# Exploring a minibinder interface with a CMP/dCMP-type deaminase domain

Target sequence: MSRLDWKQYALMIAKVASARSEDPYQQVGACVLRKDHSVACVGYNGAPPGVEIDWSNRDERRARVIHAEANAFRYLRPQEGYLLAATLLPCRSCIQLAASYGIDKIVYADEYEKDDMAHKLCAEFGIELVKITPG

Starting binder sequence: MSEEELVAALMRAGNPQERELLSMMMEYMREYGDGEEDARFLRVLFRQVLQDFARQNGLPEFWEEVQ

Predicted starting complex, target first:
Amino acid sequence: MSRLDWKQYALMIAKVASARSEDPYQQVGACVLRKDHSVACVGYNGAPPGVEIDWSNRDERRARVIHAEANAFRYLRPQEGYLLAATLLPCRSCIQLAASYGIDKIVYADEYEKDDMAHKLCAEFGIELVKITPG
Amino acid sequence: MSEEELVAALMRAGNPQERELLSMMMEYMREYGDGEEDARFLRVLFRQVLQDFARQNGLPEFWEEVQ
Repeated sequence: MSRLDWKQYALMIAKVASARSEDPYQQVGACVLRKDHSVACVGYNGAPPGVEIDWSNRDERRARVIHAEANAFRYLRPQEGYLLAATLLPCRSCIQLAASYGIDKIVYADEYEKDDMAHKLCAEFGIELVKITPG
Repeated sequence: MSEEELVAALMRAGNPQERELLSMMMEYMREYGDGEEDARFLRVLFRQVLQDFARQNGLPEFWEEVQ
């Protein structure tokens, strides 16, 4: 068999997208699949178009960098997405956005630090949250 | 149709997000496709993306790869 299962497929696409990130500390990517497993959108973390960042300045990064999920969601209509794959466990705000868009499942590869609240929020929101190893 | 012809057709007919992902993938394969295991997974991924995009755009989902 030479096909990836859909969770791996989405996560590997997210990994490809993450390579476009200019963030020297965290390169994050996201991919959303529709229910028929077609790709709805992709994104990576970075500043808005045309915005320059002094990457050595933490306050500048934190104020200007948009998360991969949020950048991907720019292209997503409500209820269009089914599965969100992210290379890093989504933050609380991105989980809220995923819920508002009607995402049913989130898969992720890694985590910056332990975040029990992410799992609790996903459970409350009816979102399946699964860590998988890409590849 | 060849894989190169399919890619060209998708770059013309695909929506902006499809075209952007194809560009990301080709760049990624060029930069990271030298590892033995990574190259295998990347080829599978690329073919699967091409098949999915071909289906979405009414193009052939099967082609012969060119050396």

The target is a CMP/dCMP-type deaminase domain-containing protein, and the binder is a 67-residue minibinder. The site includes a target helix bearing Tyr9, Met12, Ile13, Val16 and Arg20, along with Arg3 and Leu4 near the N-terminus, Ser38 and Val39 in a loop, and Val42 and Tyr44 on a strand. The binder's second helix lies against target Ile13, Val16, Arg20 and the strand, while its third helix meets target Tyr9, Met12 and the loops.

All structures and binding effects described here are computed estimates that only experiments could confirm. Each variant is compared with the parent sequence, meaning the best design up to that point.

## E20Y and V49A

Binder Glu20 grazes target Arg20, and binder Val49 rests against target Tyr9 and Ile13. What happens when they become tyrosine and alanine?

Prediction: The variant is predicted to bind much more weakly. Tyr20 reaches target Val42, and binder Gln17 gains a hydrogen bond to that residue's backbone, but Ala49 only brushes target Tyr9. Lost hydrophobic packing may outweigh the gains, though the two replacements are not tested separately.

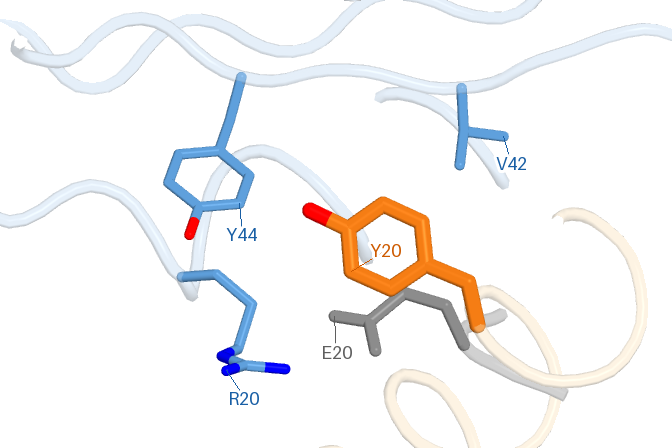
E20Y, with the old side chain in gray, the new one in orange, and target Arg20, Val42 and Tyr44 in blue. Only one of the repeated predictions is pictured each time, with dashes for its possible hydrogen bonds; the discussion ignores those that don't recur across predictions.

## Q48E and F53I

Binder Gln48 contacts target Arg3, Leu4 and Tyr9 and hydrogen-bonds to the Leu4 backbone, while binder Phe53 touches target Val39. How do glutamate and isoleucine fare in their places?

Prediction: The pair is predicted to be strongly deleterious. Glu48 keeps only target Tyr9, and Ile53 makes no lasting contact. Glutamate lacks glutamine's side-chain hydrogen-bond donor, which may explain part of the loss.

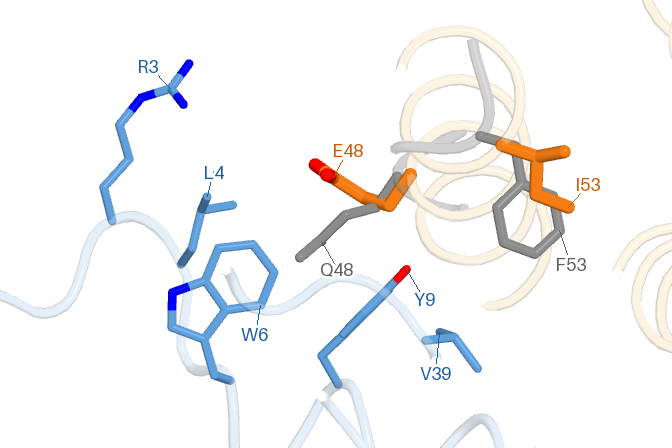
Q48E and F53I with target Arg3, Leu4, Tyr9 and Val39.

## E20D

Binder Glu20 makes only glancing contact with target Arg20. Does shortening it to aspartate matter?

Prediction: The replacement is predicted to strengthen binding. Asp20 forms a salt bridge with target Arg20, probably because the shorter side chain holds the same charge in a more suitable position. E20D enters the parent sequence.

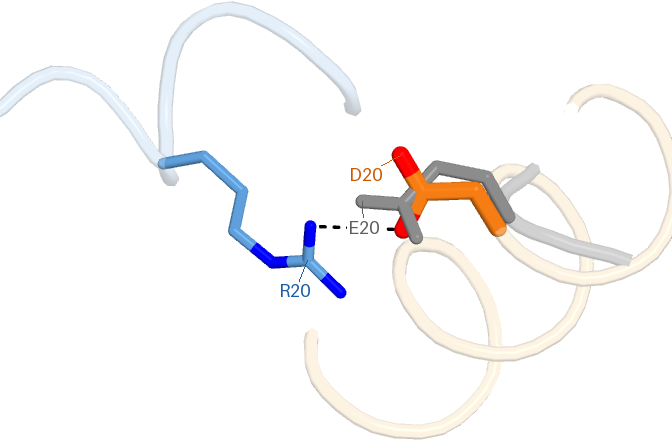
E20D beside target Arg20.

## Q48K and V49I

Binder Gln48 touches target Arg3 and Tyr9 and hydrogen-bonds to the Leu4 backbone; binder Val49 meets target Tyr9 and Ile13. What follows from lysine at 48 and isoleucine at 49?

Prediction: This variant scores far below the parent sequence. Ile49 keeps both partners, but Lys48 retains only target Tyr9, and binder Leu45, Phe53 and Gln56 also lose contacts. A disrupted fit along the target's loops is a plausible cause, and either replacement could contribute.

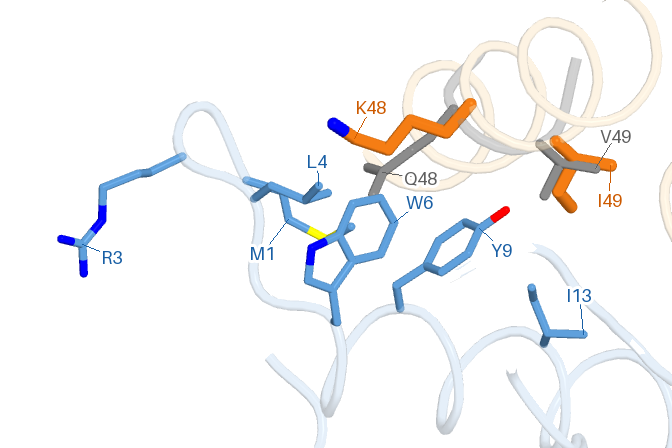
Q48K and V49I with target Arg3, Leu4, Tyr9 and Ile13.

## E36P and V44I

Binder Glu36 has no regular partner on the target, whereas binder Val44 lies against target Met1, Arg3 and Leu4. What do proline and isoleucine do here?

Prediction: Together they are predicted to be neutral, and neither is kept. Pro36 stays off the interface, and Ile44 exchanges target Met1 for Ser2, apparently an even trade.

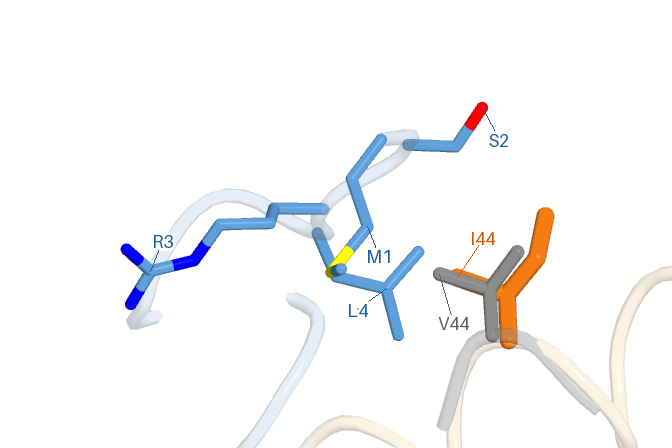
V44I with target Met1, Ser2, Arg3 and Leu4.

## D52W

In the parent sequence, binder Asp52 touches target Ser38 and hydrogen-bonds to the backbone of target Val39. How does tryptophan compare?

Prediction: It is predicted to weaken binding greatly. The binder cannot be placed reliably, so its new contacts are unknown. A bulky ring probably cannot reproduce a small carboxylate's close approach to the backbone.

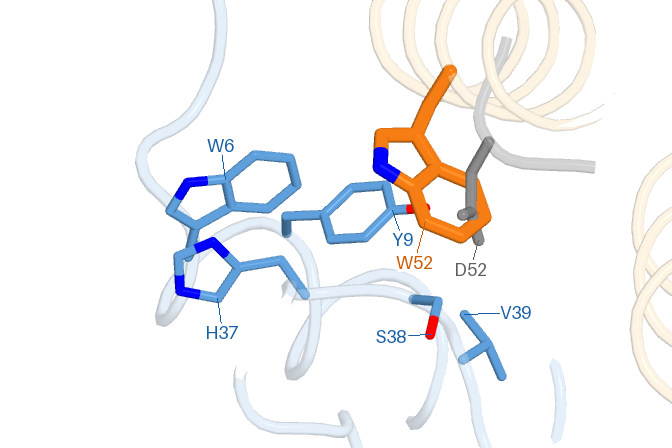
D52W with target Trp6, Tyr9, His37, Ser38 and Val39.

## Q48Y and D52Y

Binder Gln48 and Asp52 hydrogen-bond to the target backbone at Leu4 and Val39, respectively. What if both become tyrosine?

Prediction: The combination is predicted to be severely damaging, and no dependable arrangement of the complex emerges. The rings may disrupt both hydrogen bonds, although their separate effects are unknown.

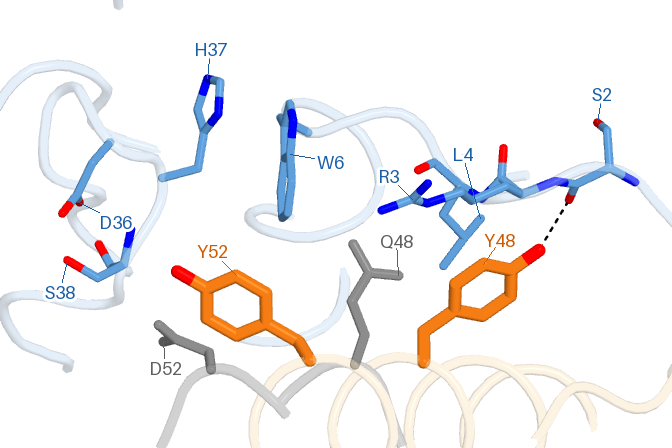
Q48Y and D52Y with target Arg3, Leu4, Trp6, Asp36 and Ser38.

## Y28R and V44R

Binder Tyr28 covers target Lys15, Val16 and Ala19, and binder Val44 meets target Met1, Arg3 and Leu4. What is the effect of arginine at both positions?

Prediction: The variant is predicted to bind far more weakly. Arg28 keeps only target Ala19, Arg44 has no stable contact, and binder Leu45 loses target Leu4. Reduced packing and added positive charge near target Lys15 and Arg3 could both be responsible.

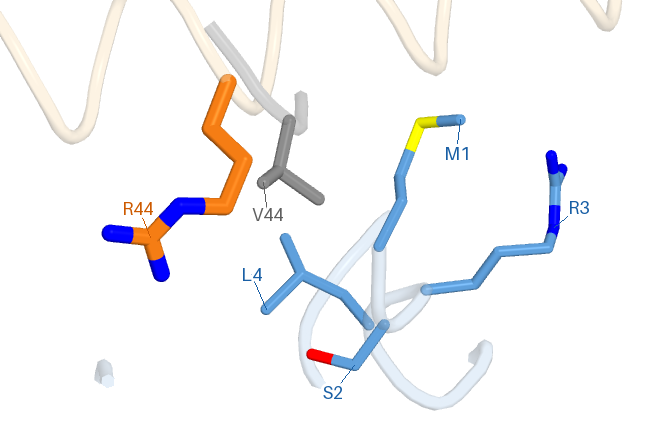
V44R with target Met1, Ser2, Arg3 and Leu4.

## V44I

Binder Val44 sits against target Met1, Arg3 and Leu4. What does isoleucine do without the accompanying proline?

Prediction: It scores about level with the parent sequence, which stays unchanged. Ile44 touches target Ser2, Arg3 and Leu4, suggesting that the target's N-terminal loop accommodates an extra carbon without rewarding it.

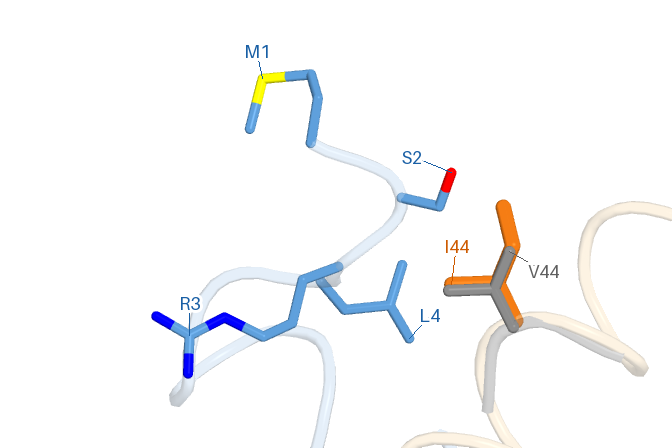
V44I beside the target stretch from Met1 to Leu4.

## L21R and S23L

Binder Leu21 nestles against target Ile13 and Val42, while binder Ser23 skims target Arg20. How does the design respond to arginine at 21 and leucine at 23?

Prediction: These replacements are predicted to be highly deleterious, and the binder's position becomes uncertain. Putting a charge against a hydrophobic patch is the likelier cause, but S23L may share the cost.

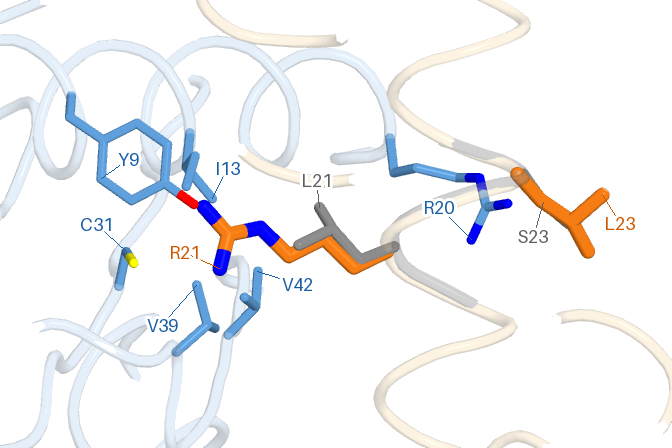
L21R and S23L laid onto the parent's pose, with target Ile13, Arg20, Val39 and Val42.

## F41V and V66L

Binder Phe41 touches target Gly135 in the starting design, but in the current parent neither it nor binder loop residue Val66 contacts the target consistently. What comes of valine at 41 and leucine at 66?

Prediction: The variant is predicted to bind more tightly. Val41 now meets target Met12, while Leu66 remains off the interface. The new hydrophobic contact may explain the gain, though neither replacement is tested alone. Both join E20D in the parent sequence.

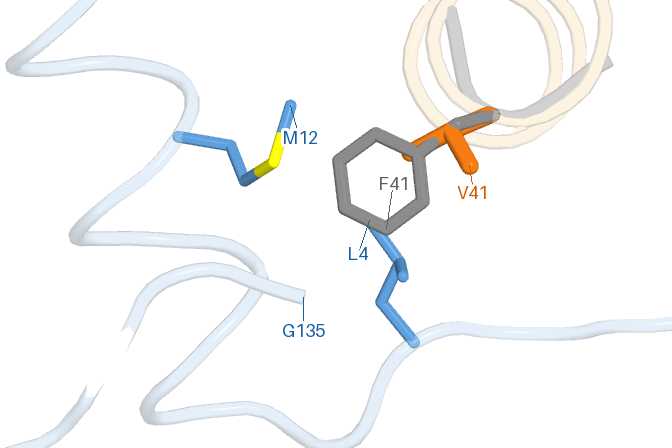
F41V with target Leu4, Met12 and Gly135.

## S23R and E27P

Binder Ser23 lightly touches target Arg20, with which binder Glu27 forms a salt bridge. What happens with arginine at 23 and proline at 27?

Prediction: The pair is predicted to weaken binding sharply, leaving no trustworthy model of the contacts. Proline removes the acid and may distort the second helix, while binder Arg23 could repel target Arg20.

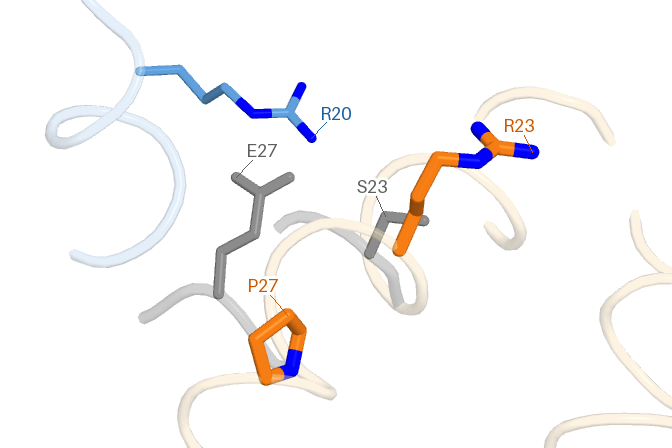
S23R and E27P laid onto the parent's pose, beside target Arg20.

## Q48N

Binder Gln48 lies against target Arg3, Leu4 and Tyr9 and hydrogen-bonds to the Leu4 backbone. How does the shorter amide of asparagine perform?

Prediction: It scores below the parent sequence. Asn48 preserves the hydrogen bond but loses the packing against target Leu4, and binder Val44 shifts from target Arg3 to Leu4. Glutamine's length therefore seems to matter as well as its amide.

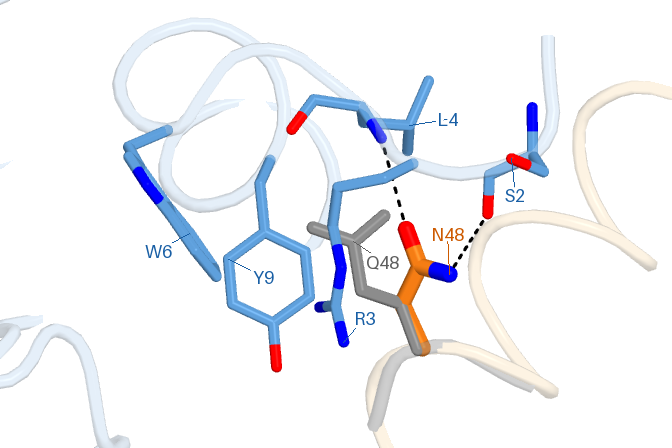
Q48N with target Arg3, Leu4, Trp6 and Tyr9.

## V44I in the parent carrying F41V and V66L

Binder Val44 now touches only target Arg3. What does isoleucine do in this setting?

Prediction: It is predicted to be tolerated, with no clear gain, and is not carried forward. Ile44 adds a contact with target Ser2 that appears to contribute little.

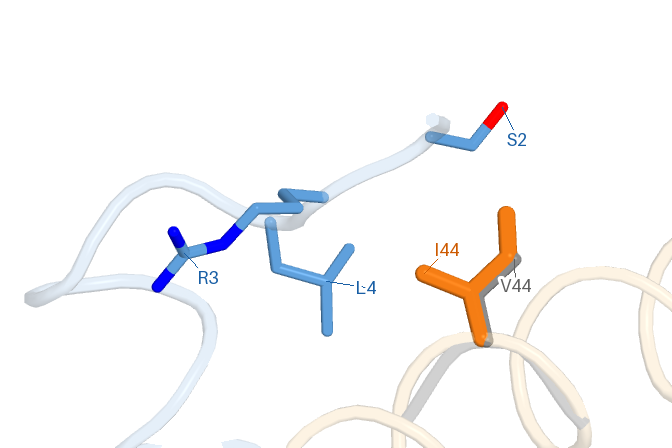
V44I with target Ser2 and Arg3.

## L45M

Binder Leu45 sits among target Leu4, Tyr9 and Met12. Does the longer, more flexible methionine make a difference?

Prediction: The replacement is predicted to be neutral, so leucine stays. Met45 keeps target Tyr9 and Met12, gives up Leu4, and reaches Ile13 and Val16, while binder Val41 picks up target Leu4. This hydrophobic surface seems to accept either arrangement, and the added contacts bring no evident benefit.

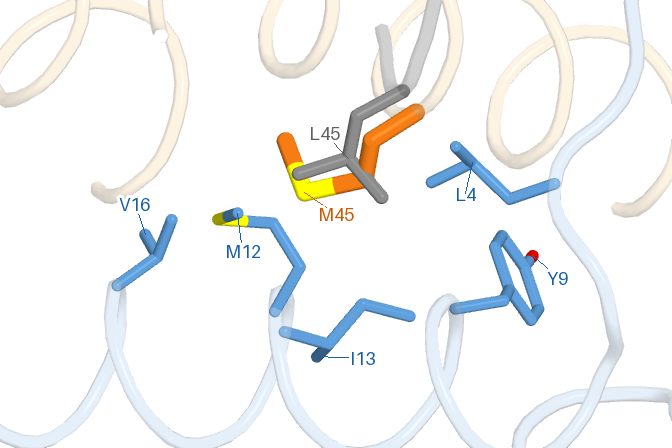
L45M with target Leu4, Tyr9, Met12, Ile13 and Val16.

## E27K

Binder Glu27 forms a salt bridge with target Arg20. What is the result of putting lysine there?

Prediction: The variant is predicted to bind much more weakly, and its placement on the target is unresolved. Reversing the charge likely turns attraction into repulsion. Loss of this acid could also help explain the result with S23R and E27P.

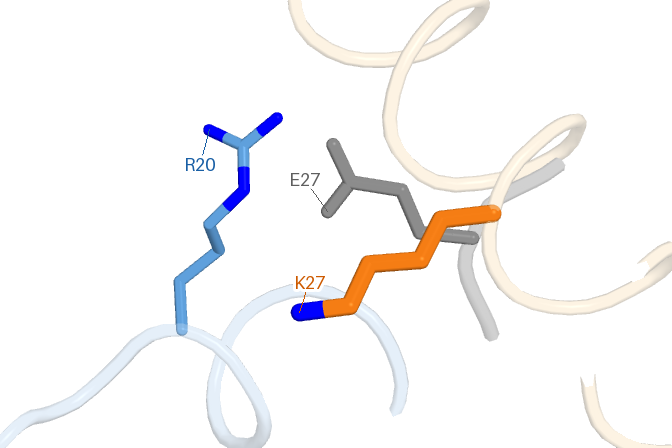
E27K laid onto the parent's pose, beside target Arg20.

## Q51W

Binder Gln51 hydrogen-bonds to target Arg3. How does tryptophan fare in its place?

Prediction: The replacement is predicted to be deleterious. Trp51 rests against target Arg3 without the hydrogen bond, suggesting that ring packing does not make up for the polar interaction.

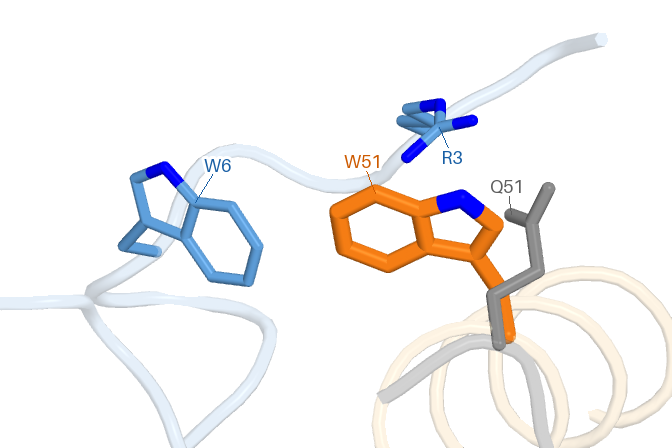
Q51W with target Arg3 and Trp6.

## The design with E20D, F41V and V66L

The best design overall carries E20D, F41V and V66L and is predicted to bind more tightly than the starting binder, with a confidently modelled interface.

Final binder sequence: MSEEELVAALMRAGNPQERDLLSMMMEYMREYGDGEEDARVLRVLFRQVLQDFARQNGLPEFWEELQ

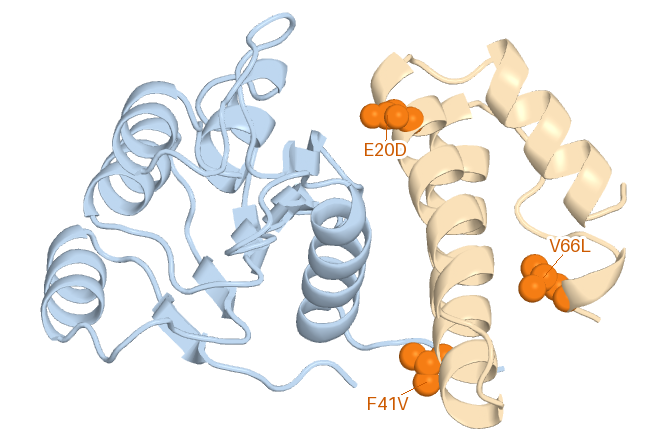
The whole final complex, with the target in pale blue, the binder in pale orange, and side chains that differ from the start as orange spheres.

## What does this target want from a binder?

The predictions favor acidic side chains around target Arg20, with aspartate at binder position 20 and glutamate at 27. Along the target's loops they favor well-fitted polar groups: binder Gln48 for the backbone of target Leu4, binder Gln51 for target Arg3, and binder Asp52 for the backbone of target Val39.

Between these anchors, binder Leu21, Met24, Tyr28, Val41, Leu45 and Val49 cover the hydrophobic face of the target helix. Support for most of these comes from modelled contacts or paired replacements, so their individual importance is less certain. Binder position 44 accepts valine or isoleucine, and 45 accepts leucine or methionine.

The predictions disfavor lysine at binder position 27, a shorter amide at 48, and tryptophan at 51 or 52. More tentatively, the paired variants argue against charged or aromatic residues at 48, arginine in the hydrophobic contacts, proline at 27, and alanine at 49.